Scientist: The target is a peptidoglycan-binding protein from Gammaproteobacteria: MEGLIIDVPRGVTQIGALDVVTLNRGRRDGLLEGNVLAVIKTGETVRDRQTGEPLKIPDEAAGWLMVFRSYDRLSYGLVLKATRSLAVLDKVRNP

The starting nanobody, numbered sequentially, is: QVQLVESGGGLVQAGGSLRLSCAASESLSSLILVGWFRQAPGPEREFVATILISNSVTYYRNSVKGRFTISRDNAKNTVYLQMNNMKPEDTAVYYCAAVAEISTNPNRPKRYWGQGTQVTVSS

This is the structural model for those sequences.
């Protein structure tokens, strides 16, 4: 299962432990209350200025969350740990 | 407004056991989640264990899995952390944390912390 954070609390400078995020995956995607997901910052693809070749910067783990409420197509997750501030469009996946 | 009172901390020898208690000032059924965090001397508070109130699903940090057990007693509005086979690395101040939903906004849960209880594991 792979999805995205689509909403985060407003007015908070850093999203971290015990903050709530909204995910674009739910029960239809097999996501149940109590499931734990990794949060991933996707690396950019950059171009090698000498060869023109696209180069992928590796993805980085940024935290974990636990789903505490799941609907058909969306869910709410509670952040357990964040090593970087979490944001909308951060990827979530099974650990 | 929820108050959390921790108890059960103390000094224990390596390999020993302690049970921490977190008494909540209101029914556990009004909470989304209760968990334990700990802070050693130095940087950050780290996650230890959590229990989701709706279905009792638990989750543990890897380093305590199999040694620590989180549980609850609804009649006493209390969550426990049973800590077995303790190691010096478990030495920390342990904090109970709880999350309750604000009644009109599900993505703004209110968070509560206890005052902490010291756990010291001697070798």
């Amino acid at each position: 299962m792979e999805g995205l954070i689509i909403d985060v609390p407003r007015g908070v400078t850093q999203i971290g432990a015990l903050d709530v995020v909204t995910l674009n995956r739910g029960r239809r995607d097999g996501l149940l209350e109590g499931n734990v997901l990794a949060v991933i910052k996707t690396g950019e693809t950059v171009r090698d200025r000498q060869t023109g070749e696209p180069l992928k910067i590796p993805d980085e783990a940024a935290g974990w969350l636990m789903v505490f409420r799941s609907y058909d197509r969306l869910s709410y997750g509670l952040v357990l740990k964040a090593t970087r501030s979490l944001a909308v469009l951060d990827k979530v996946r099974n650990p | 407004q929820v108050q959390l009172v921790e108890s059960g901390g103390g000094l224990v020898q390596a390999g020993g056991s302690l049970r921490l208690s977190c008494a909540a000032s209101e029914s556990l059924s009004s909470l989304i989640l209760v968990g334990w965090f700990r802070q050693a001397p130095g940087p950050e508070r780290e996650f230890v264990a959590t229990i989701l109130i709706s279905n009792s699903v638990t989750y543990y940090r890897n380093s305590v899995k199999g040694r620590f057990t989180i549980s609850r007693d609804n009649a006493k509005n209390t969550v426990y952390l049973q800590m077995n086979n303790m190691k010096p690395e478990d030495t920390a101040v342990y904090y109970c944390a709880a999350v309750a939903e604000i009644s009109t906004n599900p993505n703004r849960p209110k968070r509560y912390w206890g005052q902490g209880t010291q756990v010291t594991v001697s070798s």

Colleague: All structures and outcomes here come from computation, not from experiment.

Scientist: What does Arg111Lys do? In the binder's CDR3, Arg111 rests against target Leu18 and forms a salt bridge with Asp19.

Colleague: It is predicted to stabilize the complex and becomes the current lead. Lysine keeps both interactions, offering a hydrocarbon stem and a positive tip, so the contacts don't explain the gain.

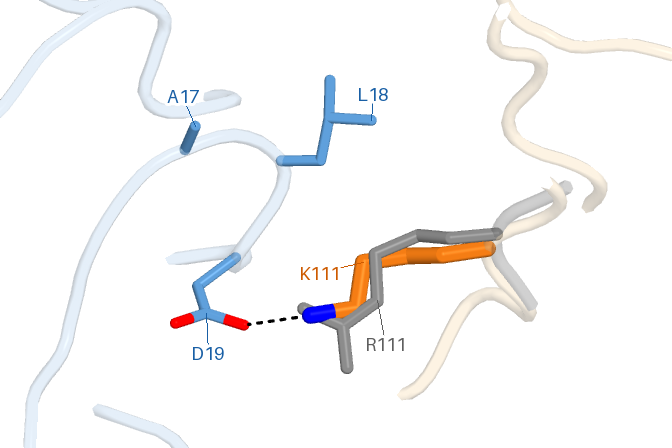
Arg111Lys beside target Leu18 and Asp19, with the old side chain gray, the new one orange and target residues blue. Dashes in these pictures mark polar contacts in a single prediction; the discussion ignores those that don't recur across predictions.

Scientist: Next is Asn107Gly + Pro109Val, also in CDR3. Asn107 grazes target Asp7, Val20, Thr22 and Tyr76, while Pro109 sits on Val20.

Colleague: The pair is expected to help and is carried forward. Val109 stays on target Val20, and Gly107 skims Val20 and Tyr76. Binder Pro106 gains target Arg69, though binder Tyr59 loses Met66. A more flexible loop may settle better, but neither edit can take the credit alone.

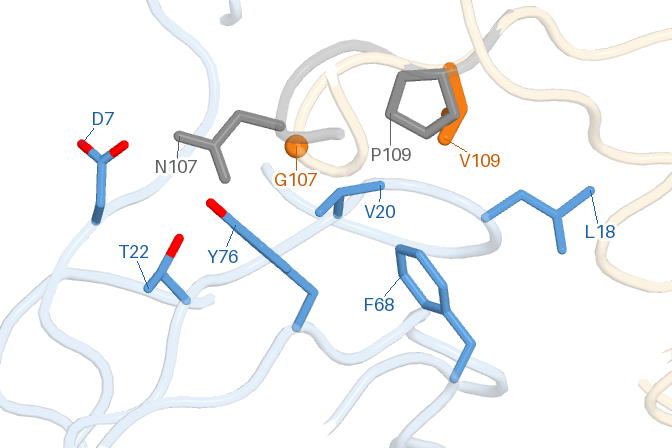
Asn107Gly + Pro109Val near target Asp7, Val20, Thr22 and Tyr76.

Scientist: And Glu101Gln + Pro106Tyr? In CDR3, Glu101 has a salt bridge to target Arg69, and Pro106 touches Arg69 and Tyr76.

Colleague: That is predicted to be neutral, so the lead stands. Gln101 has no lasting contact, while Tyr106 adds target Phe68. Either the bridge matters little or the extra packing offsets its loss.

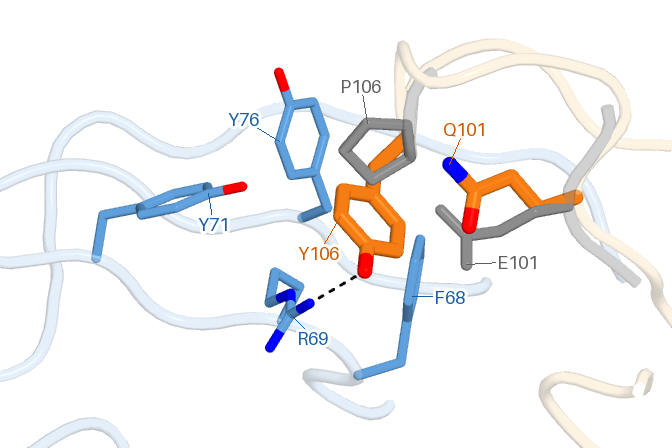
Glu101Gln + Pro106Tyr with target Phe68, Arg69 and Tyr76.

Scientist: What about Leu52Tyr + Lys111Trp? Leu52 in CDR2 lies against target Glu33, Met66 and Phe68; Lys111 holds Leu18 and Asp19.

Colleague: This is predicted to destabilize the complex greatly, and no reliable binding arrangement emerges. Tryptophan cannot form the salt bridge, and tyrosine may crowd leucine's site; either could be responsible.

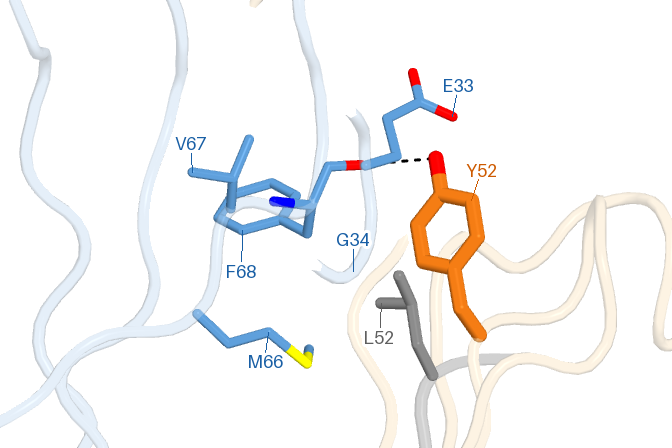
Leu52Tyr near target Glu33, Met66 and Phe68.

Scientist: How does Ile32Phe + Glu101Tyr fare? Ile32 in CDR1 touches target Phe68, and Glu101 pairs with Arg69.

Colleague: It is computed to be highly unfavorable. Phe32 adds target Met66, and Tyr101 meets Phe68 and Arg69, hydrogen bonding to Glu33 and the Phe68 backbone. But binder Leu52 loses Glu33 and Phe68, and binder Thr50 loses Met66. The rings seem to displace useful CDR2 packing.

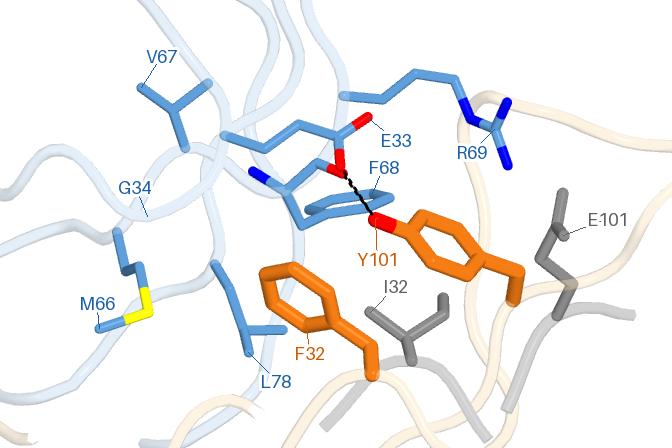
Ile32Phe + Glu101Tyr around target Glu33, Met66, Phe68 and Arg69.

Scientist: Take Leu52Tyr + Arg108Asn. Leu52 covers target Glu33, Met66 and Phe68, while Arg108 in CDR3 has no regular partner.

Colleague: These are expected to hurt badly. Asn108 also lacks a partner. Tyr52 keeps leucine's neighbors and hydrogen bonds to the target Phe68 backbone, but binder Ser54 and Asn55 lose their hydrogen bonds to Glu33. The larger ring may push that turn away.

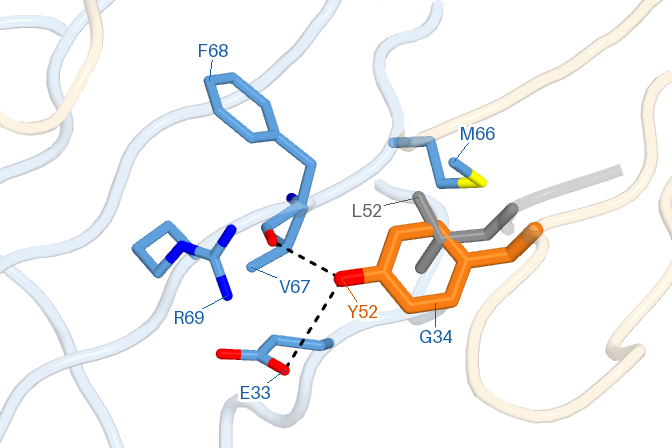
Leu52Tyr with target Glu33, Met66 and Phe68.

Scientist: What of Leu33Phe + Leu52Pro + Pro106Asp + Arg108Trp? Leu33 in CDR1 rests on target Leu78, Leu52 on Glu33, Met66 and Phe68, and Pro106 on Arg69 and Tyr76. Arg108 is unengaged.

Colleague: The set is predicted to be severely deleterious, with no trustworthy placement. Proline might distort CDR2, but three packing positions change together, so the cause is unresolved.

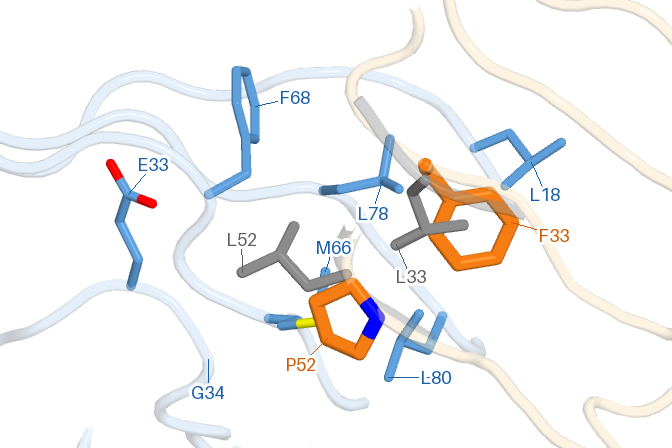
Leu33Phe + Leu52Pro near target Met66, Phe68 and Leu78.

Scientist: Now Val57Ala + Tyr59Lys + Glu101Ser + Ile102Glu. In CDR2, Val57 touches target Gly34, and Tyr59 touches Val36 and Leu80. In CDR3, Glu101 bridges to Arg69 and Ile102 has no stable contact.

Colleague: Together they are predicted to be beneficial, giving a new current lead. Ala57 and Lys59 keep their predecessors' partners, lysine presumably using its hydrocarbon stem. Ser101 and Glu102 make no lasting contact, and binder Thr50 leaves target Met66. The Arg69 bridge appears dispensable, though the source of the gain is unclear.

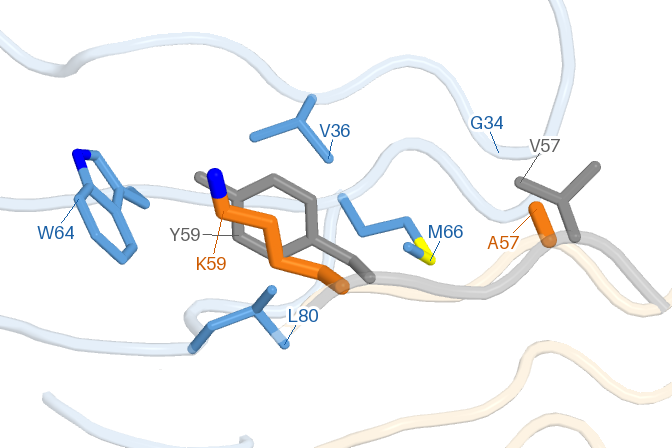
Val57Ala + Tyr59Lys beside target Gly34, Val36 and Leu80.

Scientist: Does Lys59Met change anything? Lys59 lies across target Val36 and Leu80.

Colleague: It is predicted to be harmless but no improvement, so lysine stays. Methionine touches the same residues, suggesting that nonpolar reach matters more here than charge.

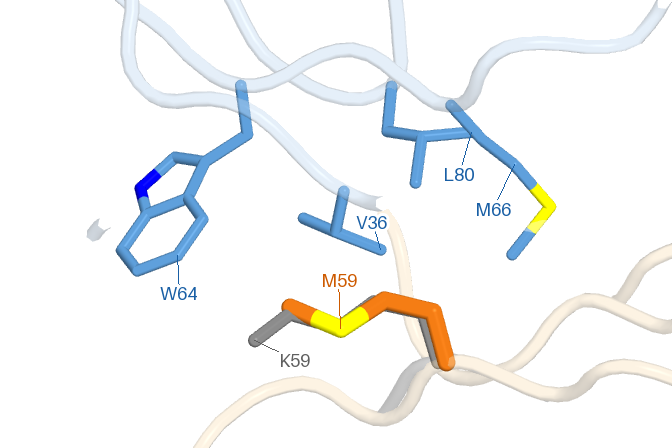
Lys59Met with target Val36 and Leu80.

Scientist: And Leu33Gly, where the binder's leucine meets target Leu78?

Colleague: That single edit is predicted to destabilize the complex sharply. Glycine makes no lasting contact. It probably leaves a gap over a hydrophobic surface and may also loosen CDR1.

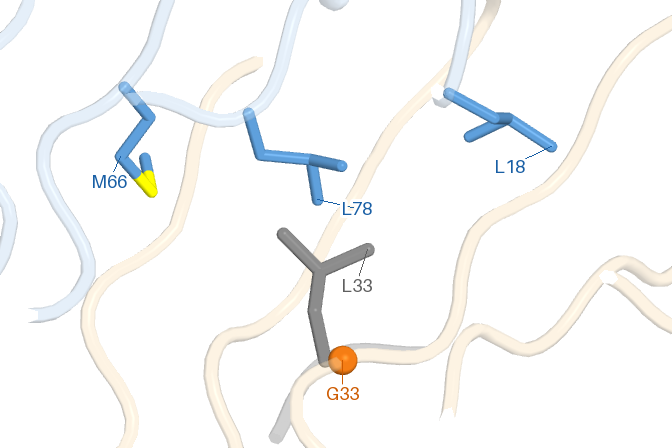
Leu33Gly near target Leu18, Met66 and Leu78.

Scientist: Consider Val99Leu + Pro106Tyr. Val99 in CDR3 contacts target Leu18 and Leu78, and Pro106 now contacts Arg69, Tyr71 and Tyr76.

Colleague: The prediction is that they are very harmful. Leu99 moves to target Val20 and Phe68, Tyr106 loses its hold, and CDR2 gives up several contacts. Since Tyr106 was tolerated in an earlier combination, the longer Leu99 is a suspect, although the surrounding sequence differs too.

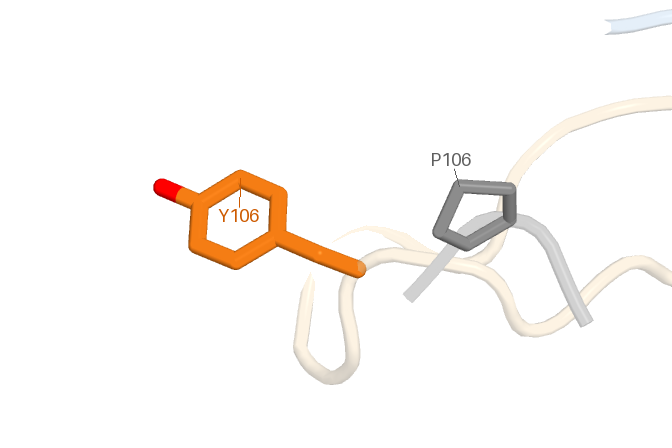
Pro106Tyr, with the old binder laid onto the new pose and no target residue near enough to draw.

Scientist: What happens with Ile32Trp + Ala57Phe + Thr58Ile + Gly107Met? Ile32 touches target Phe68 and Ala57 touches Gly34. Thr58 in CDR2 brushes Met66, and Gly107 brushes Val20 and Tyr76.

Colleague: This step is computed to be strongly unfavorable. Trp32 extends to target Arg69 and Tyr76, Phe57 adds Met66, Met107 makes a backbone hydrogen bond to Tyr76, and Ile58 is unengaged. The binder shifts, losing its Thr50 and Lys59 contacts with Leu80 and its Asn55 bond to Glu33. Added bulk probably forces the move.

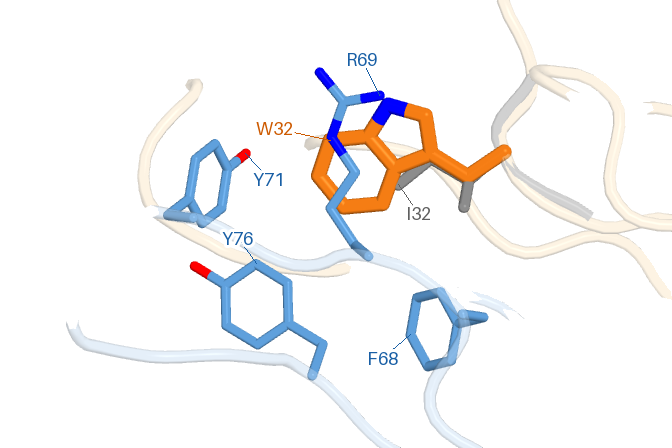
Ile32Trp near target Phe68, Arg69 and Tyr76, with the old binder laid onto the new pose.

Scientist: Next, Leu33Val + Ser54Arg + Ala57His + Lys59Met. Leu33 meets target Leu78. In CDR2, Ser54 hydrogen bonds to Glu33, Ala57 touches Gly34, and Lys59 spans Val36 and Leu80.

Colleague: They are expected to hurt. Val33 keeps target Leu78, His57 hydrogen bonds to the Gly34 backbone, and Met59 trades Leu80 for Trp64. Arg54 forms a salt bridge with Glu33 but also approaches the positive Arg69. That repulsion and reduced packing on Leu80 may outweigh the new bonds.

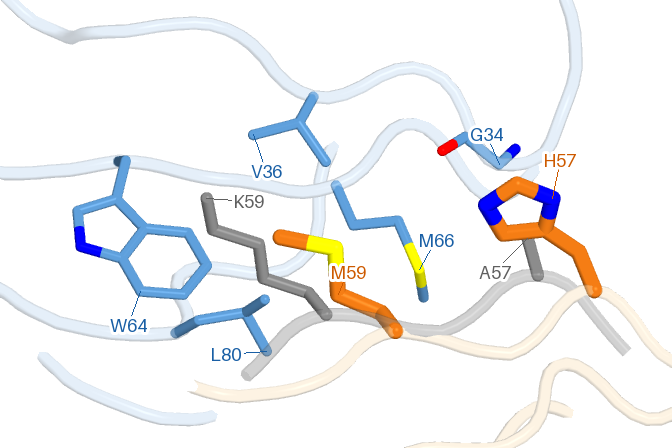
Ala57His + Lys59Met around target Gly34, Val36, Trp64 and Leu80.

Scientist: What does Ile32Trp do alone, replacing the isoleucine on target Phe68?

Colleague: It is predicted to be highly deleterious. Tryptophan again reaches target Arg69 and Tyr76, and the binder again shifts, with Thr50, Asn55 and Ala57 losing Leu80, Glu33 and Gly34 respectively. As with Phe32, a ring here seems to gain local contacts at CDR2's expense.

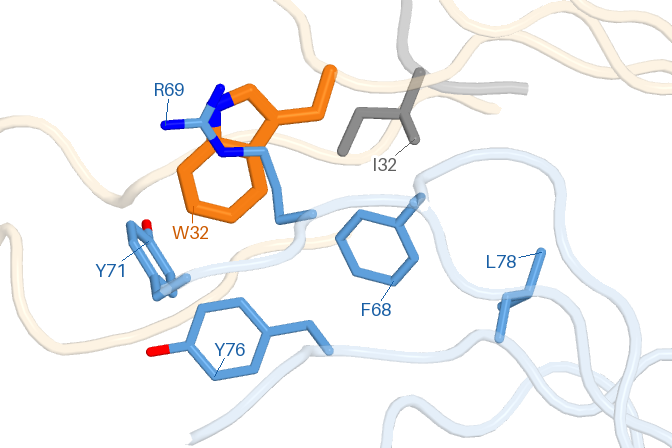
Ile32Trp with target Phe68, Arg69 and Tyr76.

Scientist: How about Ser54Tyr + Asn55Leu + Pro106Tyr + Gly107Ile? Ser54 and Asn55 hydrogen bond to target Glu33, Asn55 to its backbone. Pro106 sits against Arg69, Tyr71 and Tyr76, and Gly107 skims Val20 and Tyr76.

Colleague: Expect these to hurt considerably; the binder finds no dependable position. Replacing both small polar partners of target Glu33 is a plausible cause, as is crowding in CDR3.

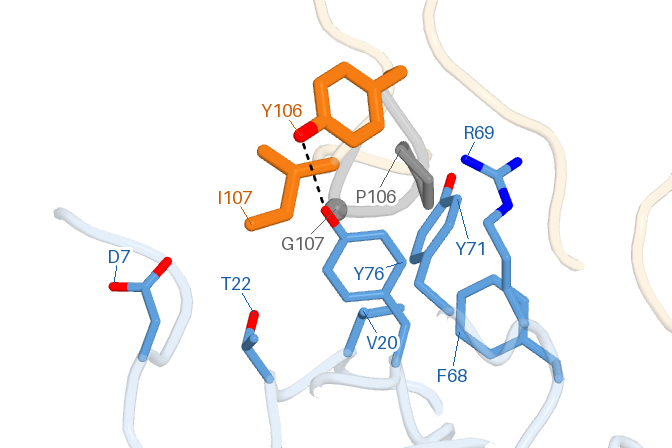
Pro106Tyr + Gly107Ile near target Val20, Arg69, Tyr71 and Tyr76.

Scientist: And Gly107Leu by itself? The glycine only grazes target Val20 and Tyr76.

Colleague: It is predicted to be harmful, even though leucine nestles against target Val20, Val21 and Tyr76. The loop may need glycine's small size or backbone freedom more than extra packing.

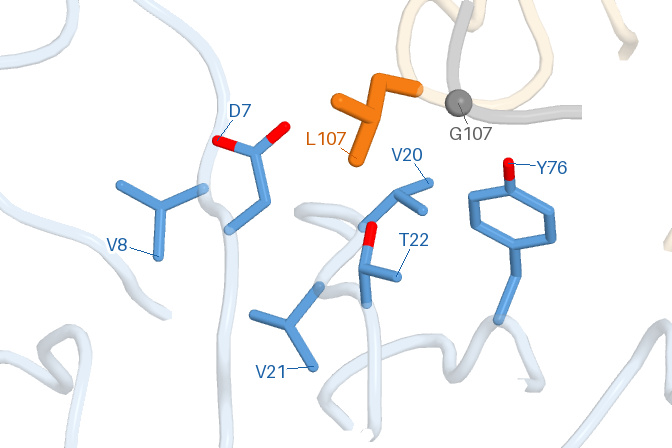
Gly107Leu beside target Val20, Val21 and Tyr76.

Scientist: Take Leu52Ile + Ser54Ala + Ala57Ile + Ser103Val. Leu52 contacts target Glu33, Met66 and Phe68, Ser54 bonds to Glu33, and Ala57 meets Gly34. Ser103 in CDR3 has no regular contact.

Colleague: A large destabilization of the complex is predicted, with no credible docking arrangement. Alanine cannot supply serine's hydrogen bond, and the isoleucines may fit poorly, but their effects can't be separated.

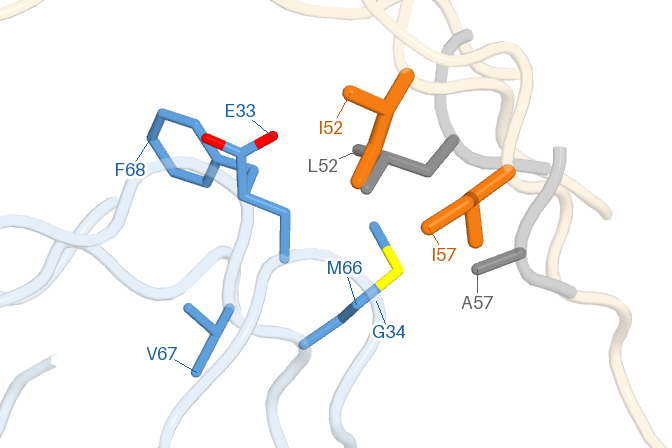
Leu52Ile + Ala57Ile near target Glu33, Gly34, Met66 and Phe68.

Scientist: What about Leu52Ile + Asn105Leu? Leu52 has those same partners, and Asn105 in CDR3 brushes target Tyr76.

Colleague: The pair is computed to be very unfavorable. Ile52 keeps target Met66 and Phe68 but loses Glu33, and Leu105 only grazes Arg69. Binder Pro106 loses Arg69, and binder Thr50 loses Leu80. Leucine's exact shape may matter at 52, though it is never changed alone.

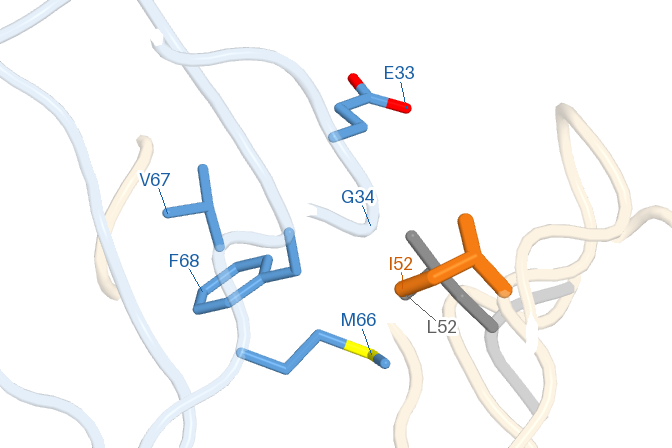
Leu52Ile with target Glu33, Met66 and Phe68.

Scientist: And Ser54Thr + Ala57Arg + Thr58Leu + Gly107Ser? Ser54 bonds to target Glu33 and Ala57 touches Gly34. Thr58 lightly touches Met66, as Gly107 does Val20 and Tyr76.

Colleague: They are predicted to be strongly deleterious. Thr54 and Arg57 keep their partners, Leu58 has none, and Ser107 rests on target Tyr76. Binder Thr50 loses Leu80 and binder Val109 gains Phe68, but these modest changes hardly explain so large a drop.

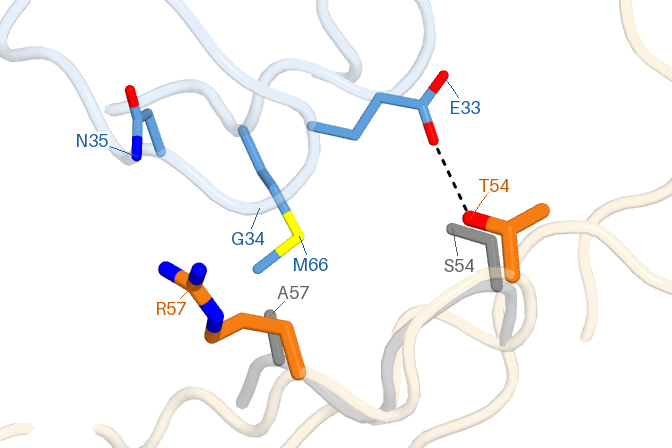
Ser54Thr + Ala57Arg beside target Glu33 and Gly34.

Scientist: Which design comes out best overall?

Colleague: The current lead, carrying Val57Ala + Tyr59Lys + Glu101Ser + Ile102Glu + Asn107Gly + Pro109Val + Arg111Lys. Its interface is confidently modelled, and it is predicted to be far more favorable than the start: QVQLVESGGGLVQAGGSLRLSCAASESLSSLILVGWFRQAPGPEREFVATILISNSATKYRNSVKGRFTISRDNAKNTVYLQMNNMKPEDTAVYYCAAVASESTNPGRVKKYWGQGTQVTVSS

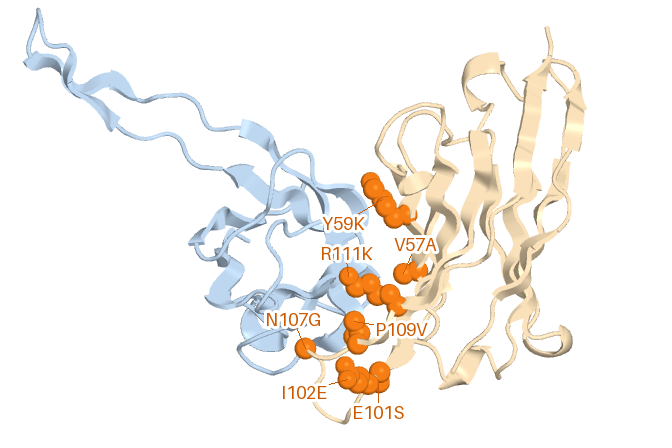
The final complex, with the target pale blue, the binder pale orange and side chains that differ from the start as orange spheres.

Scientist: So what does this target want from a binder?

Colleague: The predictions favor closely fitted, mostly aliphatic side chains over its hydrophobic strands. That means binder Ile32 on target Phe68, Leu33 on Leu78, Leu52 on Met66 and Phe68, Val99 on Leu18 and Leu78, and Val109 on Val20. The binder's framework residues Phe37 and Trp113 also cover target Leu18, and Phe47 and Thr50 cover Leu80.

At the edges, they favor small polar residues at binder positions 54 and 55 for target Glu33, and lysine at 111 for Asp19. The best design keeps 57 and 107 small and Pro106 against target Arg69, Tyr71 and Tyr76. Position 59 takes lysine or methionine over target Val36 and Leu80, and a salt bridge to Arg69 appears optional.

The clearest things to avoid are tryptophan at binder position 32, glycine at 33 and leucine at 107. Replacing Leu52 also looks risky, though that evidence comes only from combinations. Extra contacts generally fail to pay in these predictions when they disturb the existing fit of CDR2.